The target is a DUF2116 family Zn-ribbon domain-containing protein from Bacteroidota, possibly a single domain of it.

Target sequence: MEKKTCLNCGAPVQGRADKKFCDDQCRNNYNYKQYADNSNFMRRINHRLKKNRNILESLIPSGEDMTKTPKDRLMREGFDFVYFTHTYETKKGAVYHFCYDYGYLALEGDWYLIVKRKES

Starting nanobody, numbered sequentially along the chain: QVQLVESGGGLVQPGGSLRLSCVASGFTDDTILMNWFRQAPGKEREFVAGVLVPFGNTYYADSVKGRFTVSRDDAKNTVYLQMNSLKPEDTGVYYCKREALRARDNLWGQGTQVTVSS

Computed backbone of the complex, before any changes:
């Protein structure tokens, strides 16, 4: 009969078939590790989002809230179009993508409108 | 049929105020920017002020900052240009320009005359 093992330390666990940890310390440590792994994953994604936001911010001239830029400029800065936080769709179907408070909208001819979301 | 109609121009003394309106109608696509330009006799059209329609960001030429204010009323599809502390240099024909996603769908209004003179 195969012995079940603790999900945290790998040691044999005796008792009921649904027992997963050898003690409360192992359960607590396992739960902490799961939380830490999730935080690292989110941190990596957030790093990409922050990089995109900073690229958008850097393209807007100082003292202004918007600009137009060719797609090639965004690509040269390392902008990653896969990563955005949310979208805004207008009534007629134009779709802005936002990296936090900065957004972009595709225009004709491989140009983009870059905007800083205005706080009321 | 698509239209941009400016109104509110006129003759005013230096230091006075005017409020221009630009009413947009008939568009089936998104308007991205609504801009005001002006043209003095013998000069090229120059940018004055504008607004990003979805989010309300406004921007101004240096020559009008602090004196002119752009606002909009989405329910009326109208953009306003409030012009205060007018100077003779502000004299010209003021045009409303609608910018869409495609440049071919941009449109100019017919213009409204603003004259600042004693």
């Amino acid at each position: 009969m195969e012995k079940k093992t603790c999900l945290n330390c790998g040691a044999p666990v005796q008792g009921r078939a649904d027992k997963k940890f050898c003690d409360d310390q192992c359960r607590n440590n396992y739960n902490y590790k799961q939380y830490a792994d999730n935080s690292n994953f989110m941190r990596r994604i957030n790093h990409r989002l922050k990089k995109n936001r900073n690229i958008l911010e850097s393209l807007i001239p100082s003292g202004e809230d918007m600009t137009k830029t060719p797609k090639d400029r965004l690509m040269r800065e390392g902008f990653d179009f896969v990563y955005f936080t949310h979208t805004y769709e207008t009534k007629k179907g134009a779709v802005y993508h936002f990296c936090y408070d900065y957004g972009y909208l595709a225009l004709e001819g491989d140009w983009y409108l870059i905007v800083k979301r205005k706080e009321s | 049929q698509v239209q941009l109609v400016e109104s509110g121009g006129g003759l005013v003394q230096p230091g006075g105020s005017l409020r221009l309106s630009c009413v947009a109608s008939g568009f089936t696509d998104d308007t991205i920017l609504m801009n005001w330009f002006r043209q003095a006799p013998g000069k090229e059209r120059e940018f004055v002020a504008g607004v990003l329609v979805p989010f309300g960001n406004t921007y101004y030429a240096d020559s009008v900052k602090g004196r002119f204010t752009v606002s909009r009323d989405d329910a009326k599809n109208t953009v306003y240009l409030q012009m205060n502390s007018l100077k003779p240099e502000d004299t010209g024909v003021y045009y409303c320009k609608r910018e869409a996603l495609r440049a071919r769908d941009n449109l100019w209004g017919q213009g409204t005359q603003v004259t600042v003179s004693s």

All structures and binding outcomes here were computed, and none was measured.

## Design 1: D30E+N57S

D30E+N57S was predicted to be damaging relative to the starting nanobody. In CDR1, D30 had hydrogen-bonded to target T90 and the backbone of K92, G93 and A94. In CDR2, N57 had rested against target D65 and bonded to the K116 backbone. The variant could not be placed reliably, leaving the cause open.

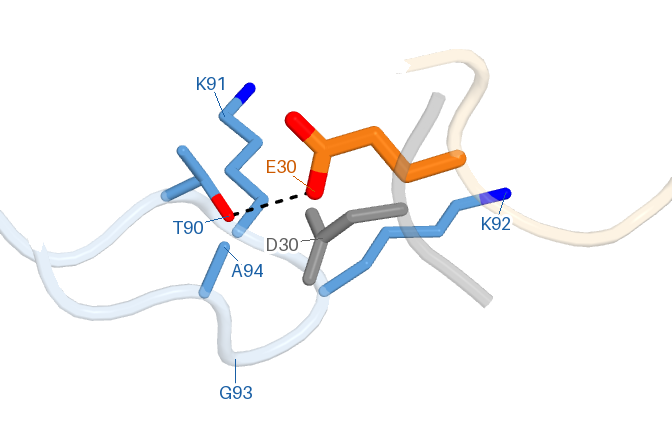
D30E beside target T90 and K91 to A94, with the old side chain gray, the new one orange and target residues blue. Throughout, dashed lines are the polar contacts of just the one model drawn; the text counts only contacts that most of the models share.

## Design 2: I32F+L52F

The prediction for I32F+L52F was severely damaging. I32 in CDR1 had leaned on target L105, and L52 in CDR2 on target V115. Aromatic rings keep the hydrophobic character but may have been too bulky, although no dependable complex emerged to show this.

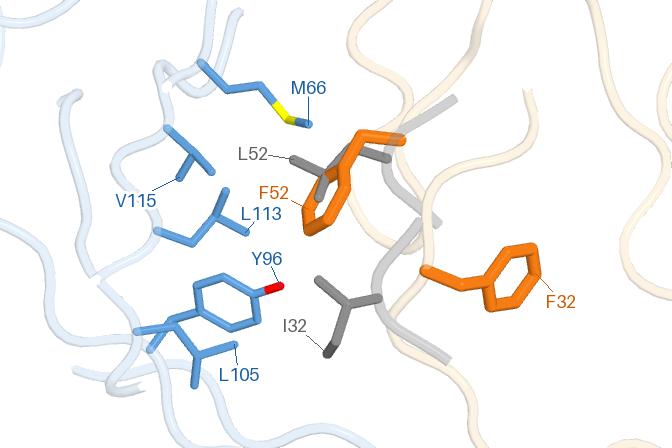
I32F+L52F with target M66, Y96, L105, L113 and V115.

## Design 3: L101D

On its own, L101D was predicted to be damaging. This CDR3 leucine had lain against target L105 and shared a backbone hydrogen bond with target E108. The variant's position was uncertain, but a carboxylate would plausibly suit neither a hydrophobic neighbor nor an acidic one.

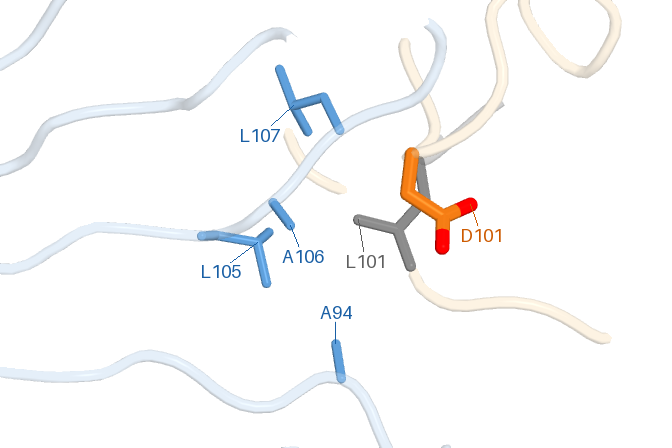
L101D with target A94, L105, A106 and L107.

## Design 4: L52D+P54F

L52D+P54F, both in CDR2, was predicted to be advantageous and became the running best. Where P54 had reached only target Y96, F54 also met Y88 and T90. Position 52 traded target V115 for M66. Binder L33 gained target L113, and binder N57 gained M66 and further contact with K116, while D30 lost its bond to target G93 and R102 drew back from target E108. Wider coverage of the target's aromatic strand surface is a likely explanation, though the substitutions were not separated here.

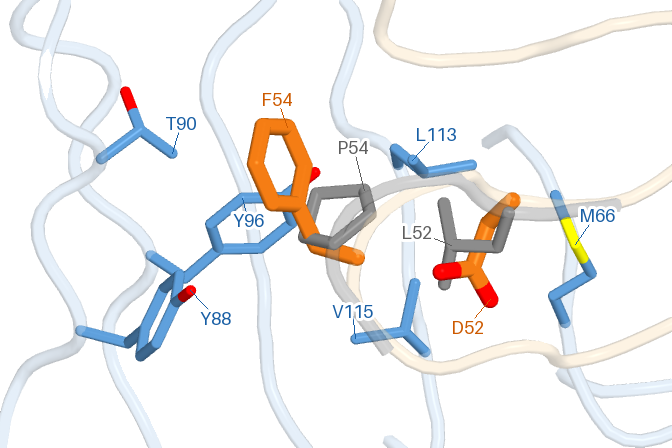
L52D+P54F with target M66, Y88, T90, Y96 and V115.

## Design 5: L33W+G56Y

Adding L33W+G56Y to the running best was predicted to be strongly damaging. L33 in CDR1 had sat against target M66 and L113, while G56 in CDR2 only grazed target K118. No reliable arrangement was found. Tryptophan may have crowded its site, or the loop may have needed glycine's flexibility.

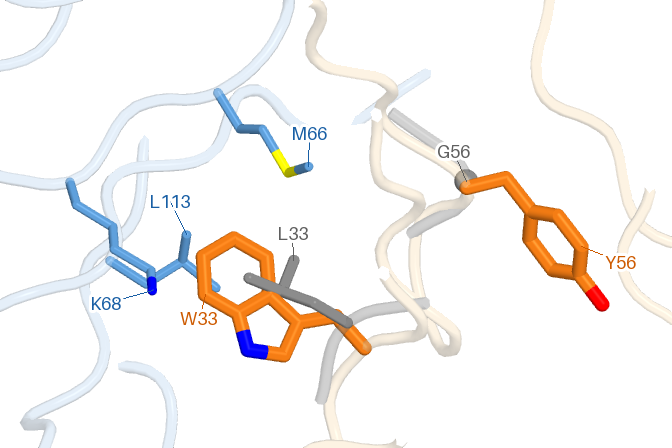
L33W+G56Y near target M66, K68 and L113.

## Design 6: D52F+T58P

D52F+T58P was predicted to be severely damaging. D52 had contacted target M66, and T58 in CDR2 had only brushed target D65. The modelled complex was unreliable. Phenylalanine at 52 had now appeared in two unfavorable pairs, but proline, which removes a backbone hydrogen-bond donor, could equally have been responsible.

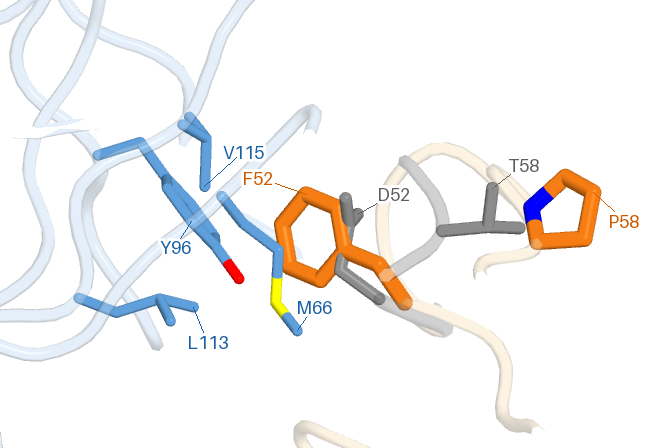
D52F+T58P near target M66, Y96, L113 and V115.

## Design 7: F55M+R102Y

The pair F55M+R102Y was predicted to be damaging. F55 in CDR2 had nestled among target Y88, Y96, F98, V115 and R117, of which methionine retained only Y96 and F98. Position 102 in CDR3 stayed at the fringe of target E108. Binder D52 gained a hydrogen bond to target Y96, but D30 lost target T90, and binder D62 came near the like-charged target E64. Losing the broad ring at 55 seems the likelier cause.

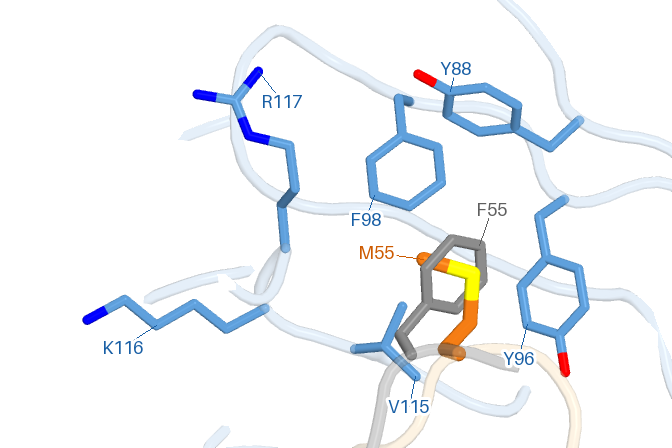
F55M with target Y88, Y96, F98, V115 and R117.

## Design 8: N57L

By itself, N57L was predicted to be highly damaging. N57 had fitted against target D65, M66 and K116 and hydrogen-bonded to the K116 backbone. Leucine is similar in size, but its side chain cannot make that bond. This suggests a need for a polar group, although the variant had no trustworthy placement.

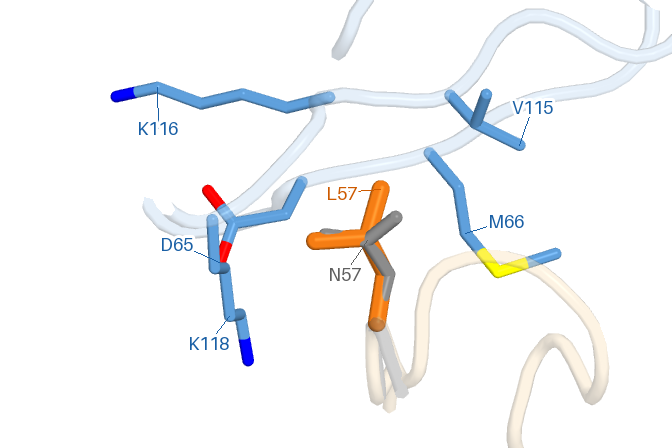
N57L, laid onto the earlier design's pose, with target D65, M66, V115 and K116.

## Design 9: D52S+G56Y

For D52S+G56Y, the predicted effect was severely damaging. D52 had touched target M66, with G56 at the edge of target K118, and the new contacts could not be established. G56Y was shared with design 5, which casts suspicion on it without clearing serine at 52.

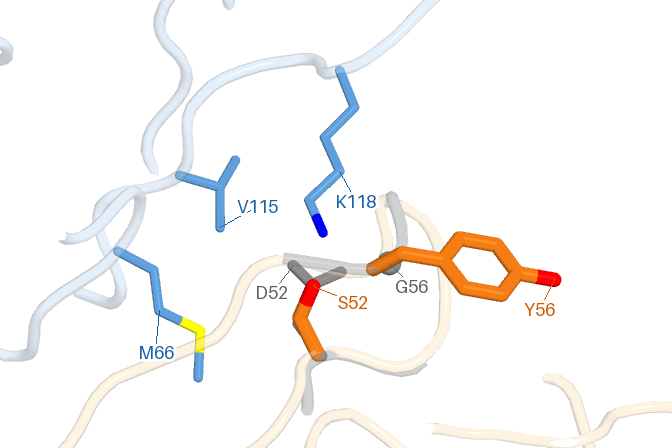
D52S+G56Y with target M66, V115 and K118.

## Design 10: L33P+N57S

L33P+N57S was predicted to be strongly damaging, and no dependable binding geometry emerged. Proline replaced the leucine that had covered target M66 and L113, and may have distorted the binder's backbone. Serine shortened the side chain that had bonded to target K116. Their effects could not be separated.

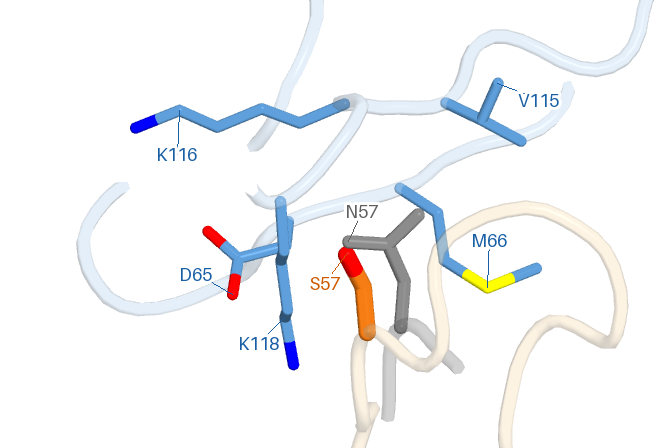
N57S, laid onto the earlier design's pose, with target D65, M66, V115 and K116.

## Design 11: D30F

The single substitution D30F was predicted to be severely damaging. D30 had hydrogen-bonded to target T90 and lain against K92. The variant could not be positioned with confidence, but a large nonpolar ring probably suits this polar turn poorly.

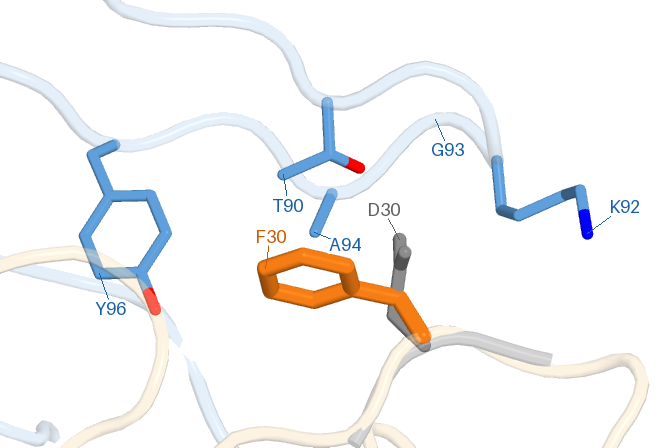
D30F, laid onto the earlier design's pose, with target T90, K92, G93 and A94.

## Design 12: Y59A

Y59A was predicted to be advantageous and joined L52D+P54F in the running best. Alanine at this CDR2 position kept the tyrosine's contact with target M66. Binder T58 gained a backbone-to-backbone hydrogen bond with target D65, N57 reached target V115, and D29 reached target K92. Meanwhile D30 lost target T90, and D52 eased away from M66. Removing the ring may have let the binder's backbone settle closer to the target's.

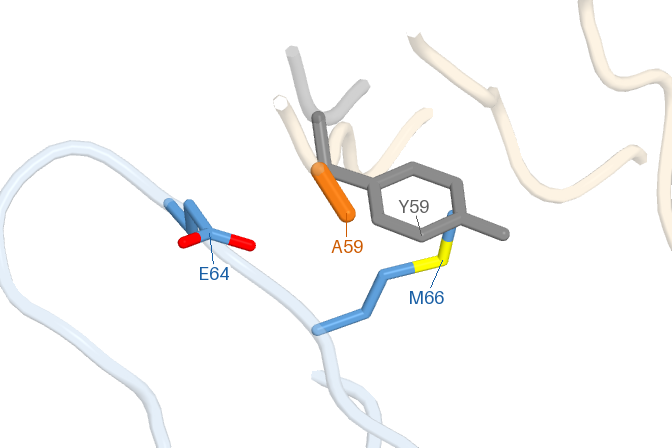
Y59A beside target E64 and M66.

## Design 13: F54Y

F54Y was predicted to be tolerated, with essentially no change, and the running best kept F54. Tyrosine covered the same target residues, Y88, T90 and Y96. Binder D30 regained hydrogen bonds to target T90 and A94, while binder T58 and Y60 lost backbone bonds to target M66 and E64, respectively. The added hydroxyl apparently offered no net benefit.

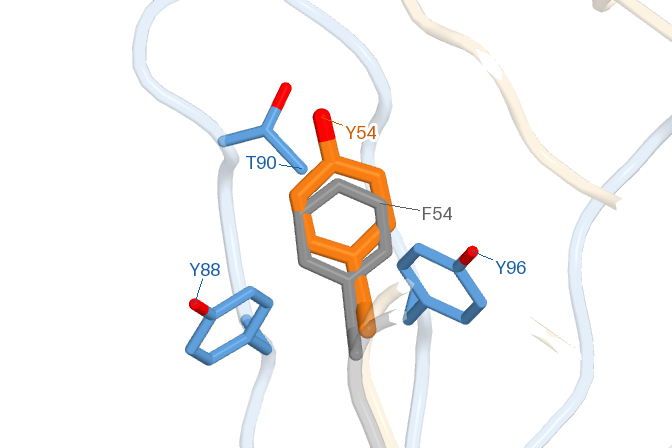
F54Y with target Y88, T90 and Y96.

## Design 14: D52W+F55G

Together, D52W+F55G were predicted to be severely damaging. D52 had only skimmed target M66 and V115, whereas F55 had engaged target Y88, Y96, F98, V115 and R117. No reliable complex was obtained. Glycine presumably left that surface uncovered, and tryptophan may have added crowding.

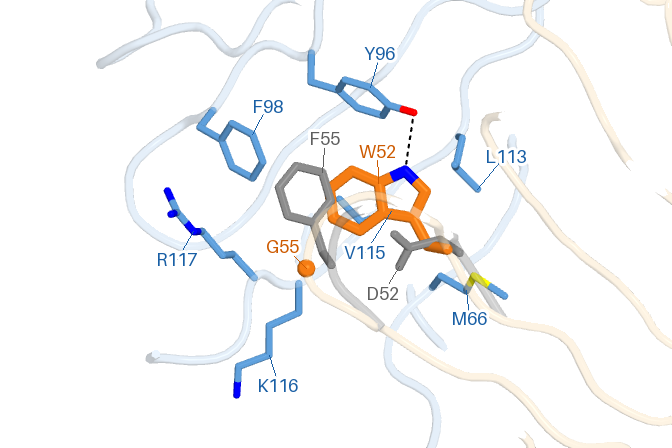
D52W+F55G with target M66, Y96, F98, V115 and R117.

## Design 15: D30E+N57S

Made on the running best, D30E+N57S was predicted to be advantageous and was carried forward. D30 had retained only its contact with target K92. The longer E30 also hydrogen-bonded to T90 and the backbone of K91 and K92. S57 made less contact with target K116 than asparagine had, but kept the bond to its backbone and stayed against D65, M66 and V115. Binder D52 now met target V115 and hydrogen-bonded to Y96, while F55 lost V115 and D29 lost target K92.

The same pair had been predicted to be damaging in design 1. The intervening substitutions at 52, 54 and 59 probably shifted the binder so that these side chains fitted. A substitution's value can depend on its background.

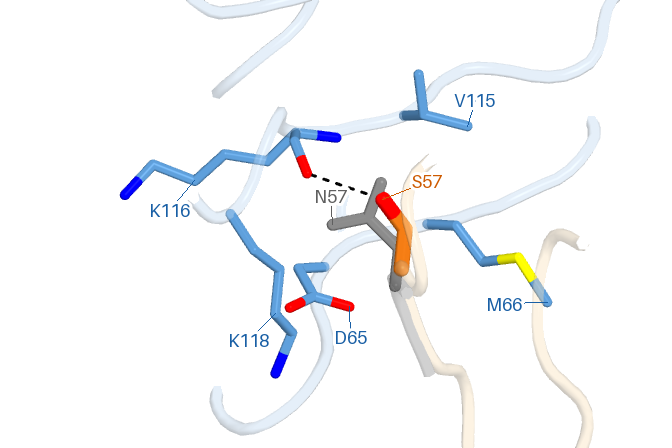
N57S with target D65, M66, V115 and K116.

## Design 16: F54L

F54L was predicted to be damaging. Leucine kept target Y88 and Y96 but no longer reached T90. Binder E30 lost its bonds to the target's K91 and K92 backbone, although T28 gained one to K92. Hydrophobicity alone seemed insufficient at 54, where a ring may also help hold CDR1 in place.

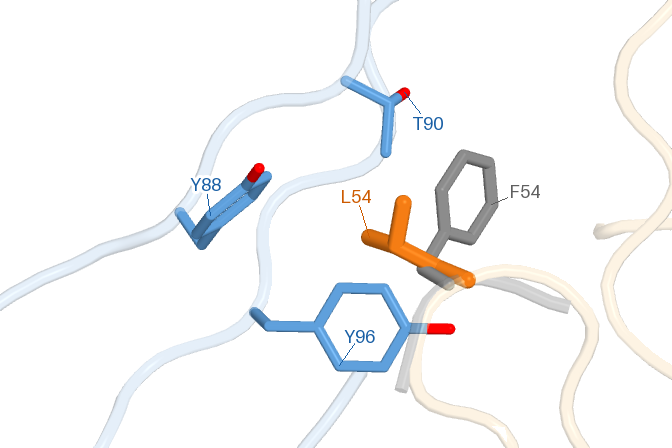
F54L with target Y88, T90 and Y96.

## Design 17: F54P+A59Y

Restoring two starting residues with F54P+A59Y was predicted to be strongly damaging. Proline touched target T90 and Y96 but lost Y88, and binder E30 lost its bond to the target K91 backbone. Y59 added target E64 to its M66 contact, and binder D52 reached target L113, yet these gains evidently did not compensate. The result agreed with designs 12 and 16, which had tested each position alone.

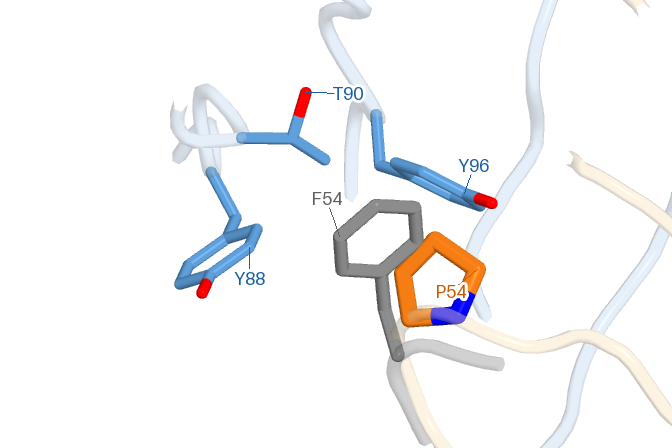
F54P with target Y88, T90 and Y96.

## Design 18: E30D+S57Q

E30D+S57Q was predicted to be severely damaging, and the variant's placement was uncertain. E30 had bonded to target T90, K91 and K92, and S57 to the target K116 backbone. Aspartate at 30 had been accommodated in design 12, so suspicion falls more on glutamine, which is polar but perhaps too long for this site.

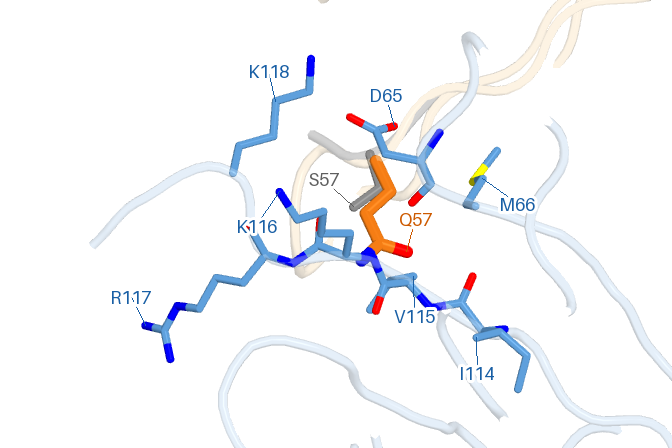
S57Q, laid onto the earlier design's pose, with target D65, M66, V115 and K116.

## Design 19: F55W+R104K

The prediction for F55W+R104K was that it would be tolerated, with little change, so the running best stood. Tryptophan kept phenylalanine's contacts with target Y88, Y96, F98 and R117 and added V115. Neither arginine nor lysine at 104, in CDR3, touched the target consistently. The site at 55 appeared to accept a larger ring without rewarding it.

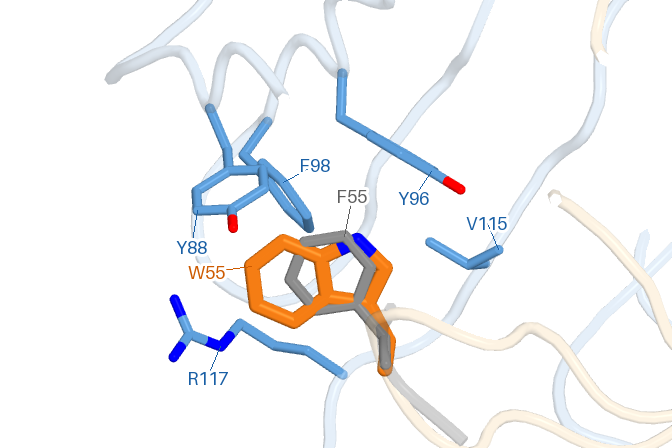
F55W with target Y88, Y96, F98, V115 and R117.

## What the predictions favor

The best overall was design 15, carrying D30E+L52D+P54F+N57S+Y59A. It was predicted to bind far better than the starting nanobody, with a confidently modelled interface.

Final sequence: QVQLVESGGGLVQPGGSLRLSCVASGFTDETILMNWFRQAPGKEREFVAGVDVFFGSTAYADSVKGRFTVSRDDAKNTVYLQMNSLKPEDTGVYYCKREALRARDNLWGQGTQVTVSS

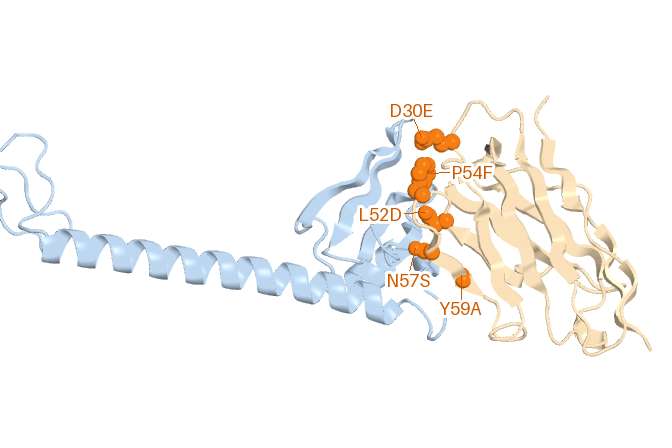
The whole final complex, with the target pale blue, the binder pale orange and side chains that differ from the start as orange spheres.

The predictions favor aromatic rings at binder positions 54 and 55, covering target Y88, T90, Y96, F98 and R117. Phenylalanine served at both, with tyrosine comparable at 54 and tryptophan at 55. Nearby, D52 hydrogen-bonded to target Y96, though it was never tested alone.

Beside this aromatic patch, the models favor a short polar side chain at 57 to bond with the target K116 backbone. They also favor a small one at 59, which seems to let binder T58 pair with the backbone of target D65 and M66. At the target's T90 to K92 turn, they favor an acidic hydrogen-bonding residue at 30, with glutamate fitting once CDR2 had changed.

The supporting contacts were aliphatic, with binder I32 and L101 against target L105, and binder L33 against target M66 and L113. Salt bridges, untested by substitution, joined binder E99 to target K68 and binder framework K65 to target E64.

The clearest things to avoid, each predicted to be damaging alone, are phenylalanine at 30, leucine at 54 or 57, and aspartate at 101. Paired substitutions also argue, less firmly, against large rings at 32, 33, 52 and 56, proline at 33 or 58, glutamine at 57, and removal of the ring at 55.